Mutating a nanobody against a Rhodococcus cold shock domain

The target is a cold shock domain-containing protein from Rhodococcus rhodochrous, possibly one domain of it: MTSRGVVRFWRREDGWGAIDCVQTPGGCWVHFSEVEIDGFRALDPGQEVDFEWQKPTGRVEGFAFMATQVRPVRAEHDR

The starting binder is a nanobody: EVQLVESGGGLVQPGGSLRLSCAASGFTFSEHFMSWVRQAPGKGLEWVSYILSDGSYSNYADSVKGRFTISRDNSKNTLYLQMNSLRAEDTASYYCARSSVESGRFAVWGQGTLVTVSS

Folding the sequences together gives this model.
Amino acid sequence: MTSRGVVRFWRREDGWGAIDCVQTPGGCWVHFSEVEIDGFRALDPGQEVDFEWQKPTGRVEGFAFMATQVRPVRAEHDR
Amino acid sequence: EVQLVESGGGLVQPGGSLRLSCAASGFTFSEHFMSWVRQAPGKGLEWVSYILSDGSYSNYADSVKGRFTISRDNSKNTLYLQMNSLRAEDTASYYCARSSVESGRFAVWGQGTLVTVSS
Repeated sequence: MTSRGVVRFWRREDGWGAIDCVQTPGGCWVHFSEVEIDGFRALDPGQEVDFEWQKPTGRVEGFAFMATQVRPVRAEHDR
Repeated sequence: EVQLVESGGGLVQPGGSLRLSCAASGFTFSEHFMSWVRQAPGKGLEWVSYILSDGSYSNYADSVKGRFTISRDNSKNTLYLQMNSLRAEDTASYYCARSSVESGRFAVWGQGTLVTVSS
């Protein structure tokens, strides 16, 4: 499922964080290897992203959802 | 007491294979995603792979993709790394790790197992 969300937090030392999205109550866990950025793969709190998500059988760090194919949204004036 | 104990390292020729194991105890293994990381002599830590708590999804560093396979057996509290087509640049100490959200910044690490790829 492709959705738009906002980064809740990012743990730079551990390389993972969480994304908030209305379609994934409680948030999505995201590992840095799933972030589609050239160069250093990290996100910042408050950053808008487009992403796919899935609901694994168990929880990941307390999250019911996980994100993949995470792409930063470019900043634009008319959005 | 939380413990992670790696084993299966050794000396292997280029192109060879090894299977690493990580025995976990002191926590509910099936509730945590697990990672392999490695450290080459004199270098920093390099993430290798992770696998979700139920084993349903895993991912790899580009440098090992297609050659290494992470897996887990939750009934045995054990994490595995199958390493095929080994190269000299894979020489490193390999650590299994559990990232912890509850205690902030600290990850739980094993003692490591040394893999030397040399002719």

Numbering is sequential along each chain and follows no antibody scheme. All structures and binding effects here are computed, not measured, and may be mistaken.

The site spans the target's strand residues Trp16, Trp29, His31 and Met66, a helical stretch from Phe32 to Glu34, and surrounding loops. Initially, binder Phe33 in CDR1 rests on target Trp29 and Val60, while the binder's framework Trp47 covers target His31, Phe32 and Ser33. From CDR2, binder Tyr50, Tyr57 and Asn59 hydrogen-bond to target Glu34.

Each step mutates the parent sequence, meaning the best design so far. Residues belong to the binder unless marked as the target's.

1. Glutamine goes in place of Glu102 and alanine in place of Arg105, both in CDR3. Glu102 has no stable contact, and Arg105 grazes target Arg11 and Asp14. With these mutations, the modelled complex seems far more tightly bound, and both carry forward. Gln102 lies against target Phe32, Phe40 and Arg41, hydrogen-bonding to that arginine's backbone, while Ala105 has no lasting partner. An amide can donate a hydrogen bond where glutamate cannot, which may help, although neither mutation is tested alone.

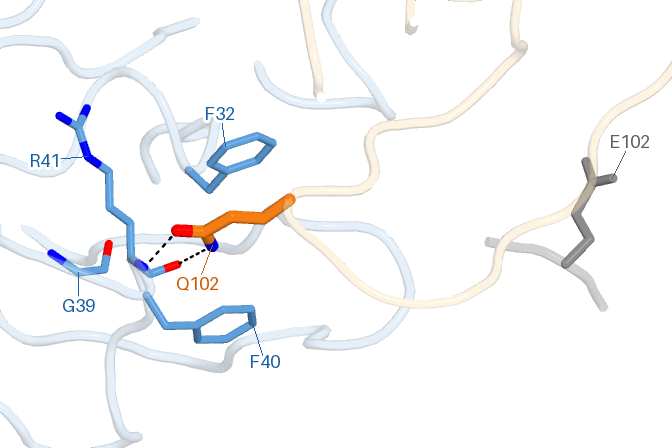
Glutamine in place of Glu102 near target Phe32, Phe40 and Arg41, with the old binder overlaid on the new pose, the old side chain gray, the new orange and target residues blue. Each close-up shows one of several predicted models, with close polar atoms joined by dashes; only those that persist from model to model count as bonds in the text.

2. This step puts aspartate in place of Phe33, now against target Trp16 and Trp29, and leucine in place of Asn59, which hydrogen-bonds to target Ser33 and Glu34. Introducing them is predicted to lower binding sharply, so the parent sequence stays. No reliable binding arrangement emerges. A charge beside the tryptophans and a hydrocarbon beside the polar pair may both be mismatches.

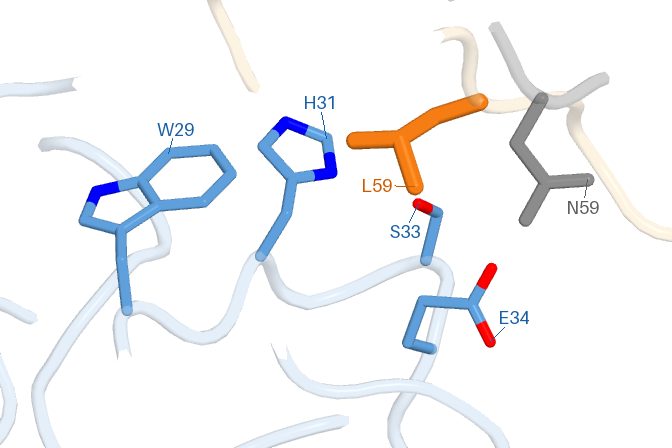
Leucine in place of Asn59, near target Ser33 and Glu34.

3. Phenylalanine goes in place of Tyr50 and tryptophan in place of Tyr57. Both tyrosines hydrogen-bond to target Glu34; the first also touches target Trp29 and His31, the second target Met66 and Thr68. In silico, affinity declines relative to the parent sequence. The new rings keep much of the packing, but neither bonds to target Glu34, suggesting that packing cannot replace polar partners for this carboxylate.

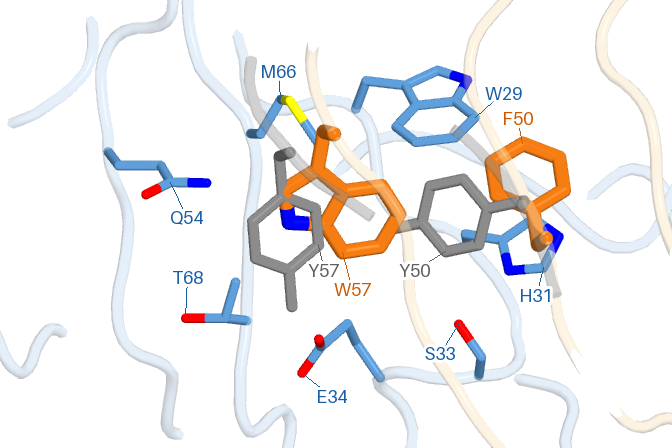
Tryptophan in place of Tyr57 and phenylalanine in place of Tyr50, around target His31, Glu34 and Met66.

4. Next come arginine in place of Tyr50 and lysine in place of Ser100. Tyr50 bridges target Trp29, His31 and Glu34, while Ser100 hydrogen-bonds to target His31 and the target Asp14 backbone. With this pair, the modelled complex seems far more loosely bound. Its geometry is uncertain, but long, charged side chains may fit these positions poorly.

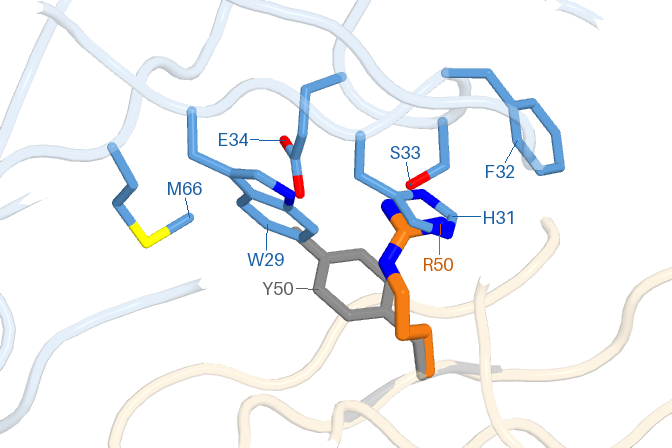
Arginine in place of Tyr50, overlaid on the earlier pose near target Trp29, His31 and Glu34.

5. Leucine goes in place of Phe33, which contacts target Trp16 and Trp29, and lysine in place of Ser56, which brushes target Pro56 and Thr57. Introducing both is expected to lower binding. The binder shifts, Leu33 retains only target Trp29, and Lys56 skims target Thr57. Less aromatic surface against the tryptophans may contribute.

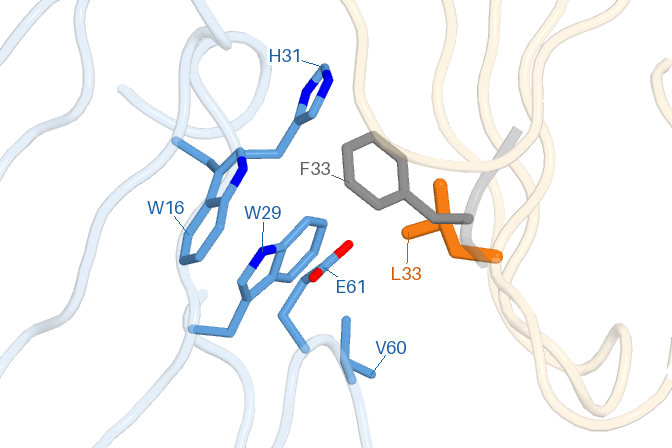
Leucine in place of Phe33, near target Trp16 and Trp29.

6. Phenylalanine goes in place of both Tyr50, a partner of target Trp29, His31 and Glu34, and Ser103, which just reaches target Phe40. Computed affinity falls below that of the parent sequence. Phe103 settles against target Phe40 and Phe50 keeps its ring contacts, but the added packing apparently cannot offset the lost bond to target Glu34.

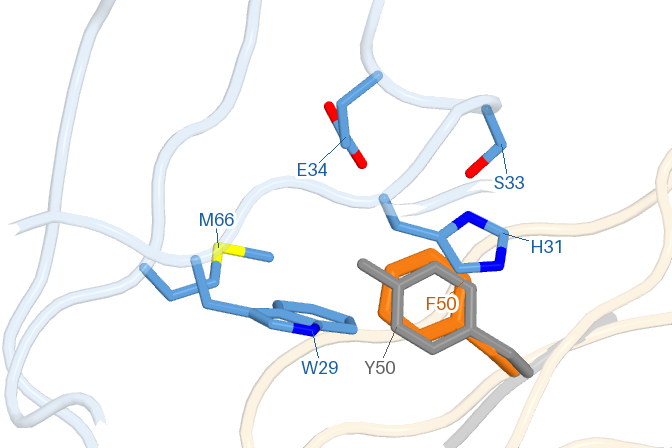
Phenylalanine in place of Tyr50, near target Trp29, His31 and Glu34.

7. This step tries leucine in place of Tyr50 and arginine in place of Asn59, replacing two hydrogen-bond partners of target Glu34. With these mutations, the predicted complex seems much more loosely bound. The binder cannot be placed with confidence. Leucine lacks both ring and hydroxyl, and arginine may be too long here despite its complementary charge.

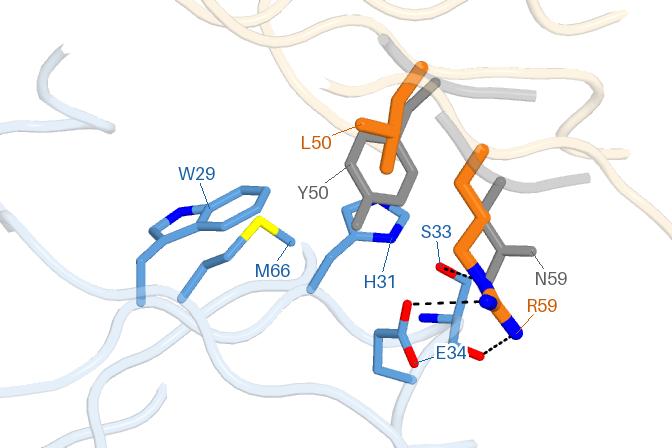
Arginine in place of Asn59 and leucine in place of Tyr50, near target Trp29, Ser33 and Glu34.

8. Tryptophan goes in place of Phe33, which rests on target Trp16 and Trp29, and arginine returns in place of Ala105, which has no stable contact. In silico, affinity improves over the parent sequence, and both mutations carry forward. Trp33 keeps both tryptophan contacts, adds target His31 and Glu61, and hydrogen-bonds to that glutamate. Its larger ring and NH donor plausibly suit this patch. Arg105 finds no steady partner, though its contribution cannot be separated.

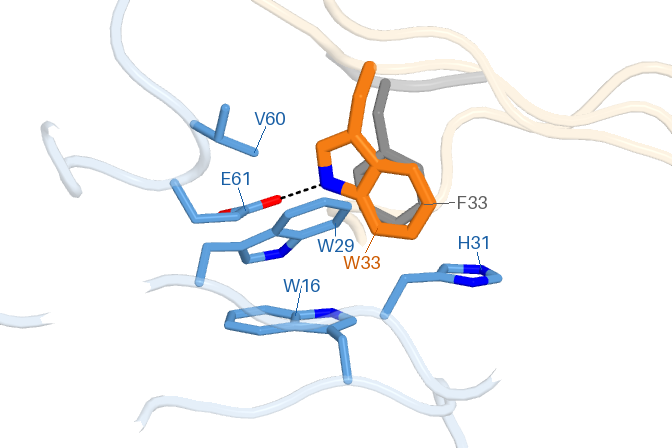
Tryptophan in place of Phe33, among target Trp16, Trp29, His31 and Glu61.

9. Glutamine goes in place of Asp54, which hydrogen-bonds to the target Gly58 backbone, and proline in place of Ser100, currently without a stable contact. Introducing them is predicted to lower binding. Gln54 leans on target Thr57 without that bond, and Pro100 grazes target Arg11, Asp14, Trp16 and Glu61. The missing bond or a stiffened CDR3 could be responsible.

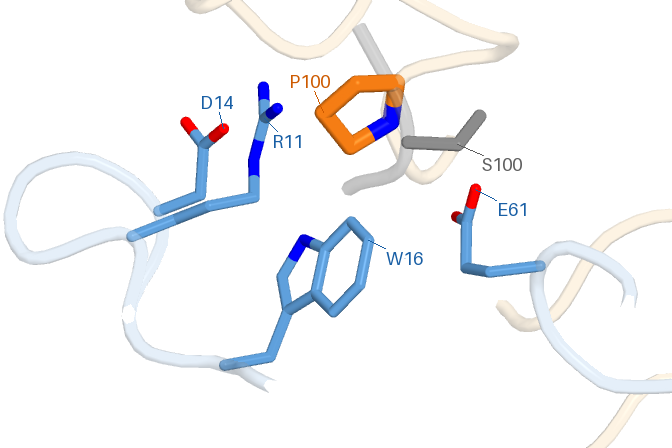
Proline in place of Ser100, near target Arg11, Asp14, Trp16 and Glu61.

10. Phenylalanine in place of Tyr50 and tryptophan in place of Tyr57 recur, now alongside Trp33. Both tyrosines still hydrogen-bond to target Glu34. With this pair, the modelled complex seems far more loosely bound. Trp57 spreads onto target Trp29 and His31, but both tyrosine bonds vanish, and Trp33 loses its packing on target His31 and its bond to target Glu61. The two binder tryptophans may compete for the same surface.

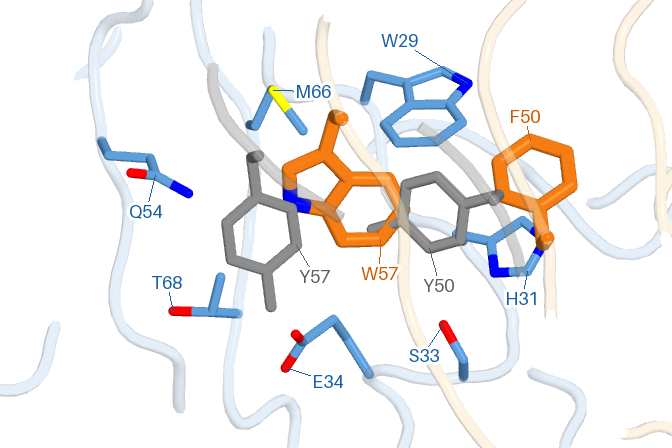
Tryptophan in place of Tyr57 and phenylalanine in place of Tyr50, near target Trp29, His31 and Glu34.

11. Leucine goes in place of Tyr57, which engages target Glu34 and Met66, and arginine in place of Ser100, which has no lasting partner. Computed affinity declines steeply relative to the parent sequence. No dependable structure is available to explain this, though leucine's side chain cannot hydrogen-bond and arginine might crowd CDR3.

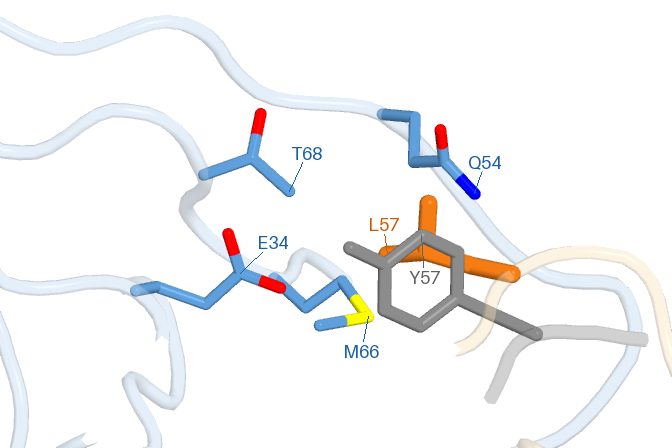
Leucine in place of Tyr57, near target Glu34 and Met66.

12. Aspartate goes in place of Glu31, a CDR1 residue without stable contacts, and arginine in place of Tyr57, which engages target Glu34 and Met66. Introducing both is predicted to raise binding, and this becomes the parent sequence. Arg57 forms a salt bridge with target Glu34 and lies along target Met66 and Thr68, while Asp31 brushes target Arg59. Asp54 and Asn59 also gain hydrogen bonds. Arginine plausibly preserves tyrosine's polar and packing roles while adding opposite charge, but its effect is not isolated.

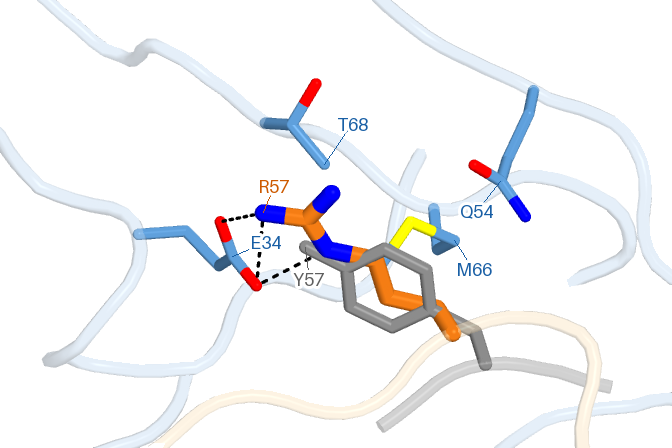
Arginine in place of Tyr57, near target Glu34, Met66 and Thr68.

13. Threonine goes in place of Tyr50, still bridging target Trp29, His31 and Glu34, and asparagine in place of Ser100, now hydrogen-bonded to target His31. In silico, affinity falls far below that of the parent sequence. The binder's position is unresolved. Threonine has a hydroxyl but probably lacks the reach, and asparagine may be too bulky.

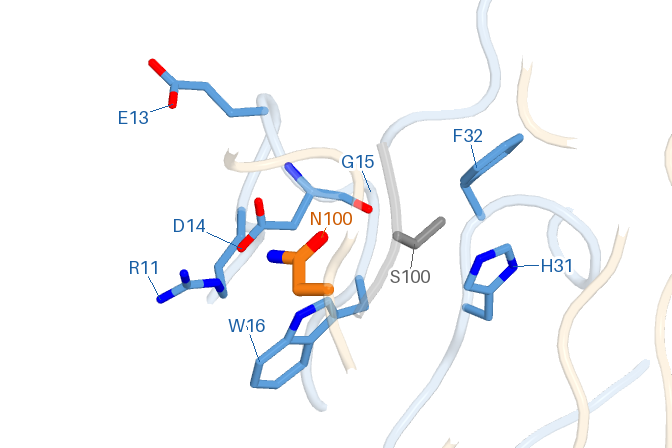
Asparagine in place of Ser100, overlaid on the earlier pose near target Asp14, Trp16 and His31.

14. Isoleucine goes in place of Leu52, which nestles among target Trp29, Pro56, Val60 and Met66, and phenylalanine in place of Asp54, which hydrogen-bonds to target Thr57. With these mutations, the predicted complex seems much more loosely bound. Ile52 keeps the same neighbors, while Phe54 only rests against target Thr57 and Gly58. Lost hydrogen bonds, here and between CDR3 and target Arg12 and Glu13, are a likely cause.

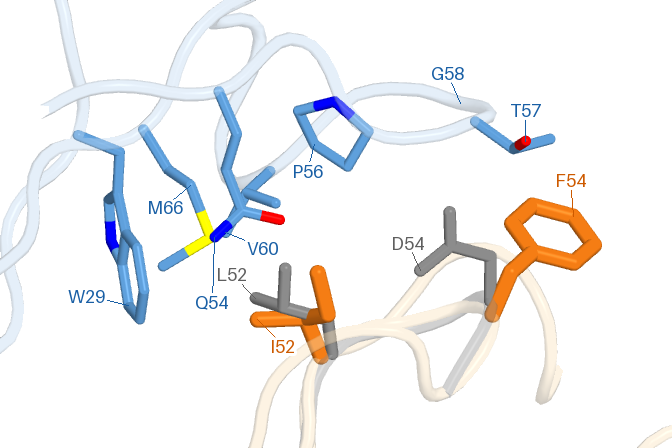
Isoleucine in place of Leu52 and phenylalanine in place of Asp54, near target Trp29, Pro56 and Thr57.

15. This step puts phenylalanine in place of Tyr50, bonded to target Glu34, and asparagine in place of Ser99, which skims target Asp14 and Trp16. Introducing them is expected to lower binding greatly. Phe50 adds target Met66 but loses the bond, and Asn99 hardly reaches target Glu61. Asn59 also loses a bond to target Ser33, suggesting a wider disturbance of the polar network.

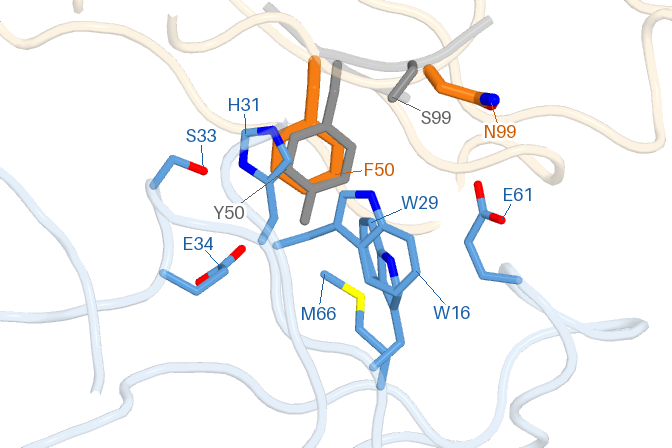
Phenylalanine in place of Tyr50 and asparagine in place of Ser99, near target Trp16, Glu34 and Glu61.

16. Threonine goes in place of Asn59, bonded to target Ser33 and Glu34, and proline in place of Ser103, which touches target Phe40 and bonds to the backbone of target Arg12 and Glu13. Computed affinity drops far below that of the parent sequence. Thr59 holds only target Ser33, and Pro103 has no stable contact. Threonine is probably too short, while proline offers neither a hydroxyl nor a backbone NH.

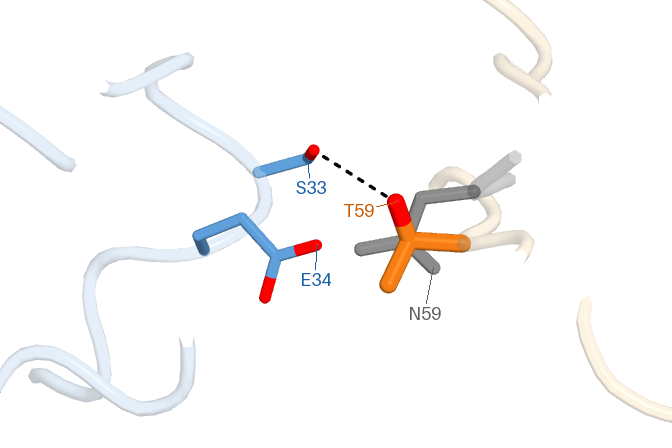
Threonine in place of Asn59, near target Ser33 and Glu34.

17. Phenylalanine goes in place of Trp33 and leucine in place of Tyr50. Both old rings contact target Trp29 and His31, and they bond to target Glu61 and Glu34, respectively. With this pair, the modelled complex seems far more loosely bound. No trustworthy arrangement results, perhaps because the smaller side chains cover less of the aromatic patch and supply neither bond.

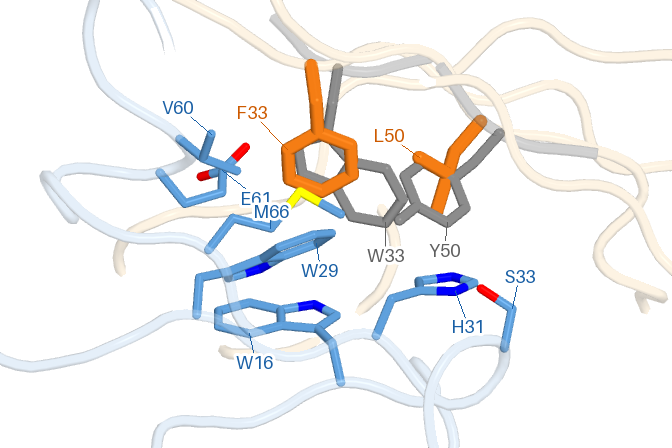
Phenylalanine in place of Trp33 and leucine in place of Tyr50, near target Trp16, Trp29 and His31.

18. Phenylalanine goes in place of Trp33, which spans target Trp16, Trp29, His31, Val60 and Glu61, and glycine in place of Ser103, a partner of target Arg12, Glu13 and Phe40. Introducing both is predicted to lower binding sharply. Phe33 touches only target Trp29, Gly103 has no steady partner, and Gln102 loses target Glu13 and Gly15. A smaller ring and a more flexible CDR3 may each contribute.

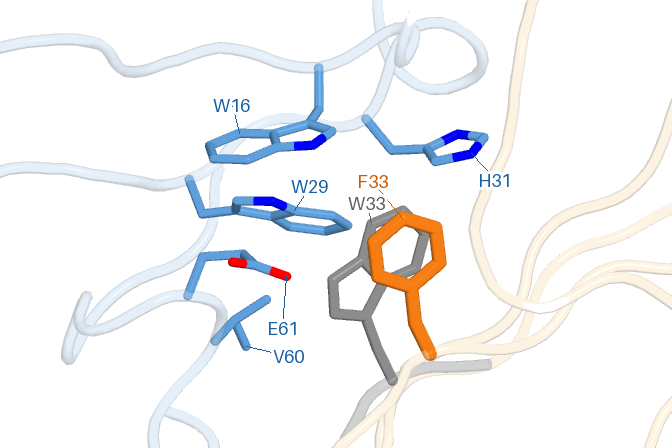
Phenylalanine in place of Trp33, near target Trp16, Trp29 and Glu61.

The best design comes from step 12 and is predicted to bind far better than the start, with a confidently modelled interface. It carries Asp31, Trp33, Arg57 and Gln102, with the original Arg105 restored.

Its sequence is: EVQLVESGGGLVQPGGSLRLSCAASGFTFSDHWMSWVRQAPGKGLEWVSYILSDGSRSNYADSVKGRFTISRDNSKNTLYLQMNSLRAEDTASYYCARSSVQSGRFAVWGQGTLVTVSS

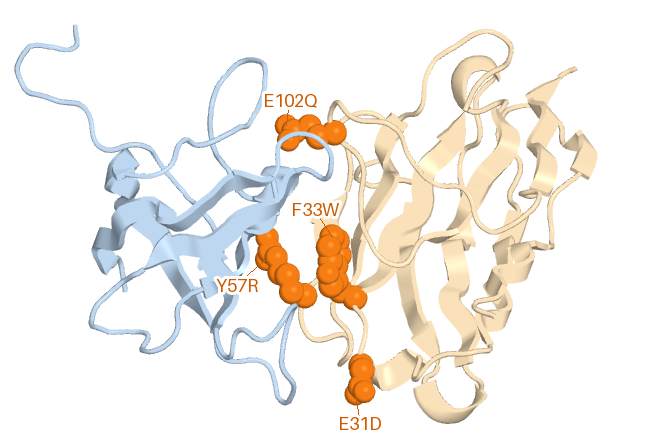
The whole final complex, with the target pale blue, the binder pale orange and side chains that differ from the start as orange spheres.

Because the mutations come in pairs, preferences at single positions remain inferences. The predictions favor aromatic rings that also donate hydrogen bonds: Trp33 and Tyr50 cover target Trp29 and His31 while reaching target Glu61 and Glu34, respectively. Trp47 and Leu52 supply further packing. Target Glu34 appears best served by polar partners on several sides, with Tyr50 joined by Asn59 and a positively charged Arg57.

Along the target's loops, the predictions favor hydrogen-bonding residues: Asp54 for target Thr57, Gln102 for the backbone of target Glu13 and Arg41, and Ser103 for that of target Arg12 and Glu13. They also favor keeping the small Ser100 beside target His31. They argue against shrinking the ring at binder position 33, removing the ring or hydroxyl at 50, enlarging 100, or trading polar bonds at 54, 57 and 59 for nonpolar bulk.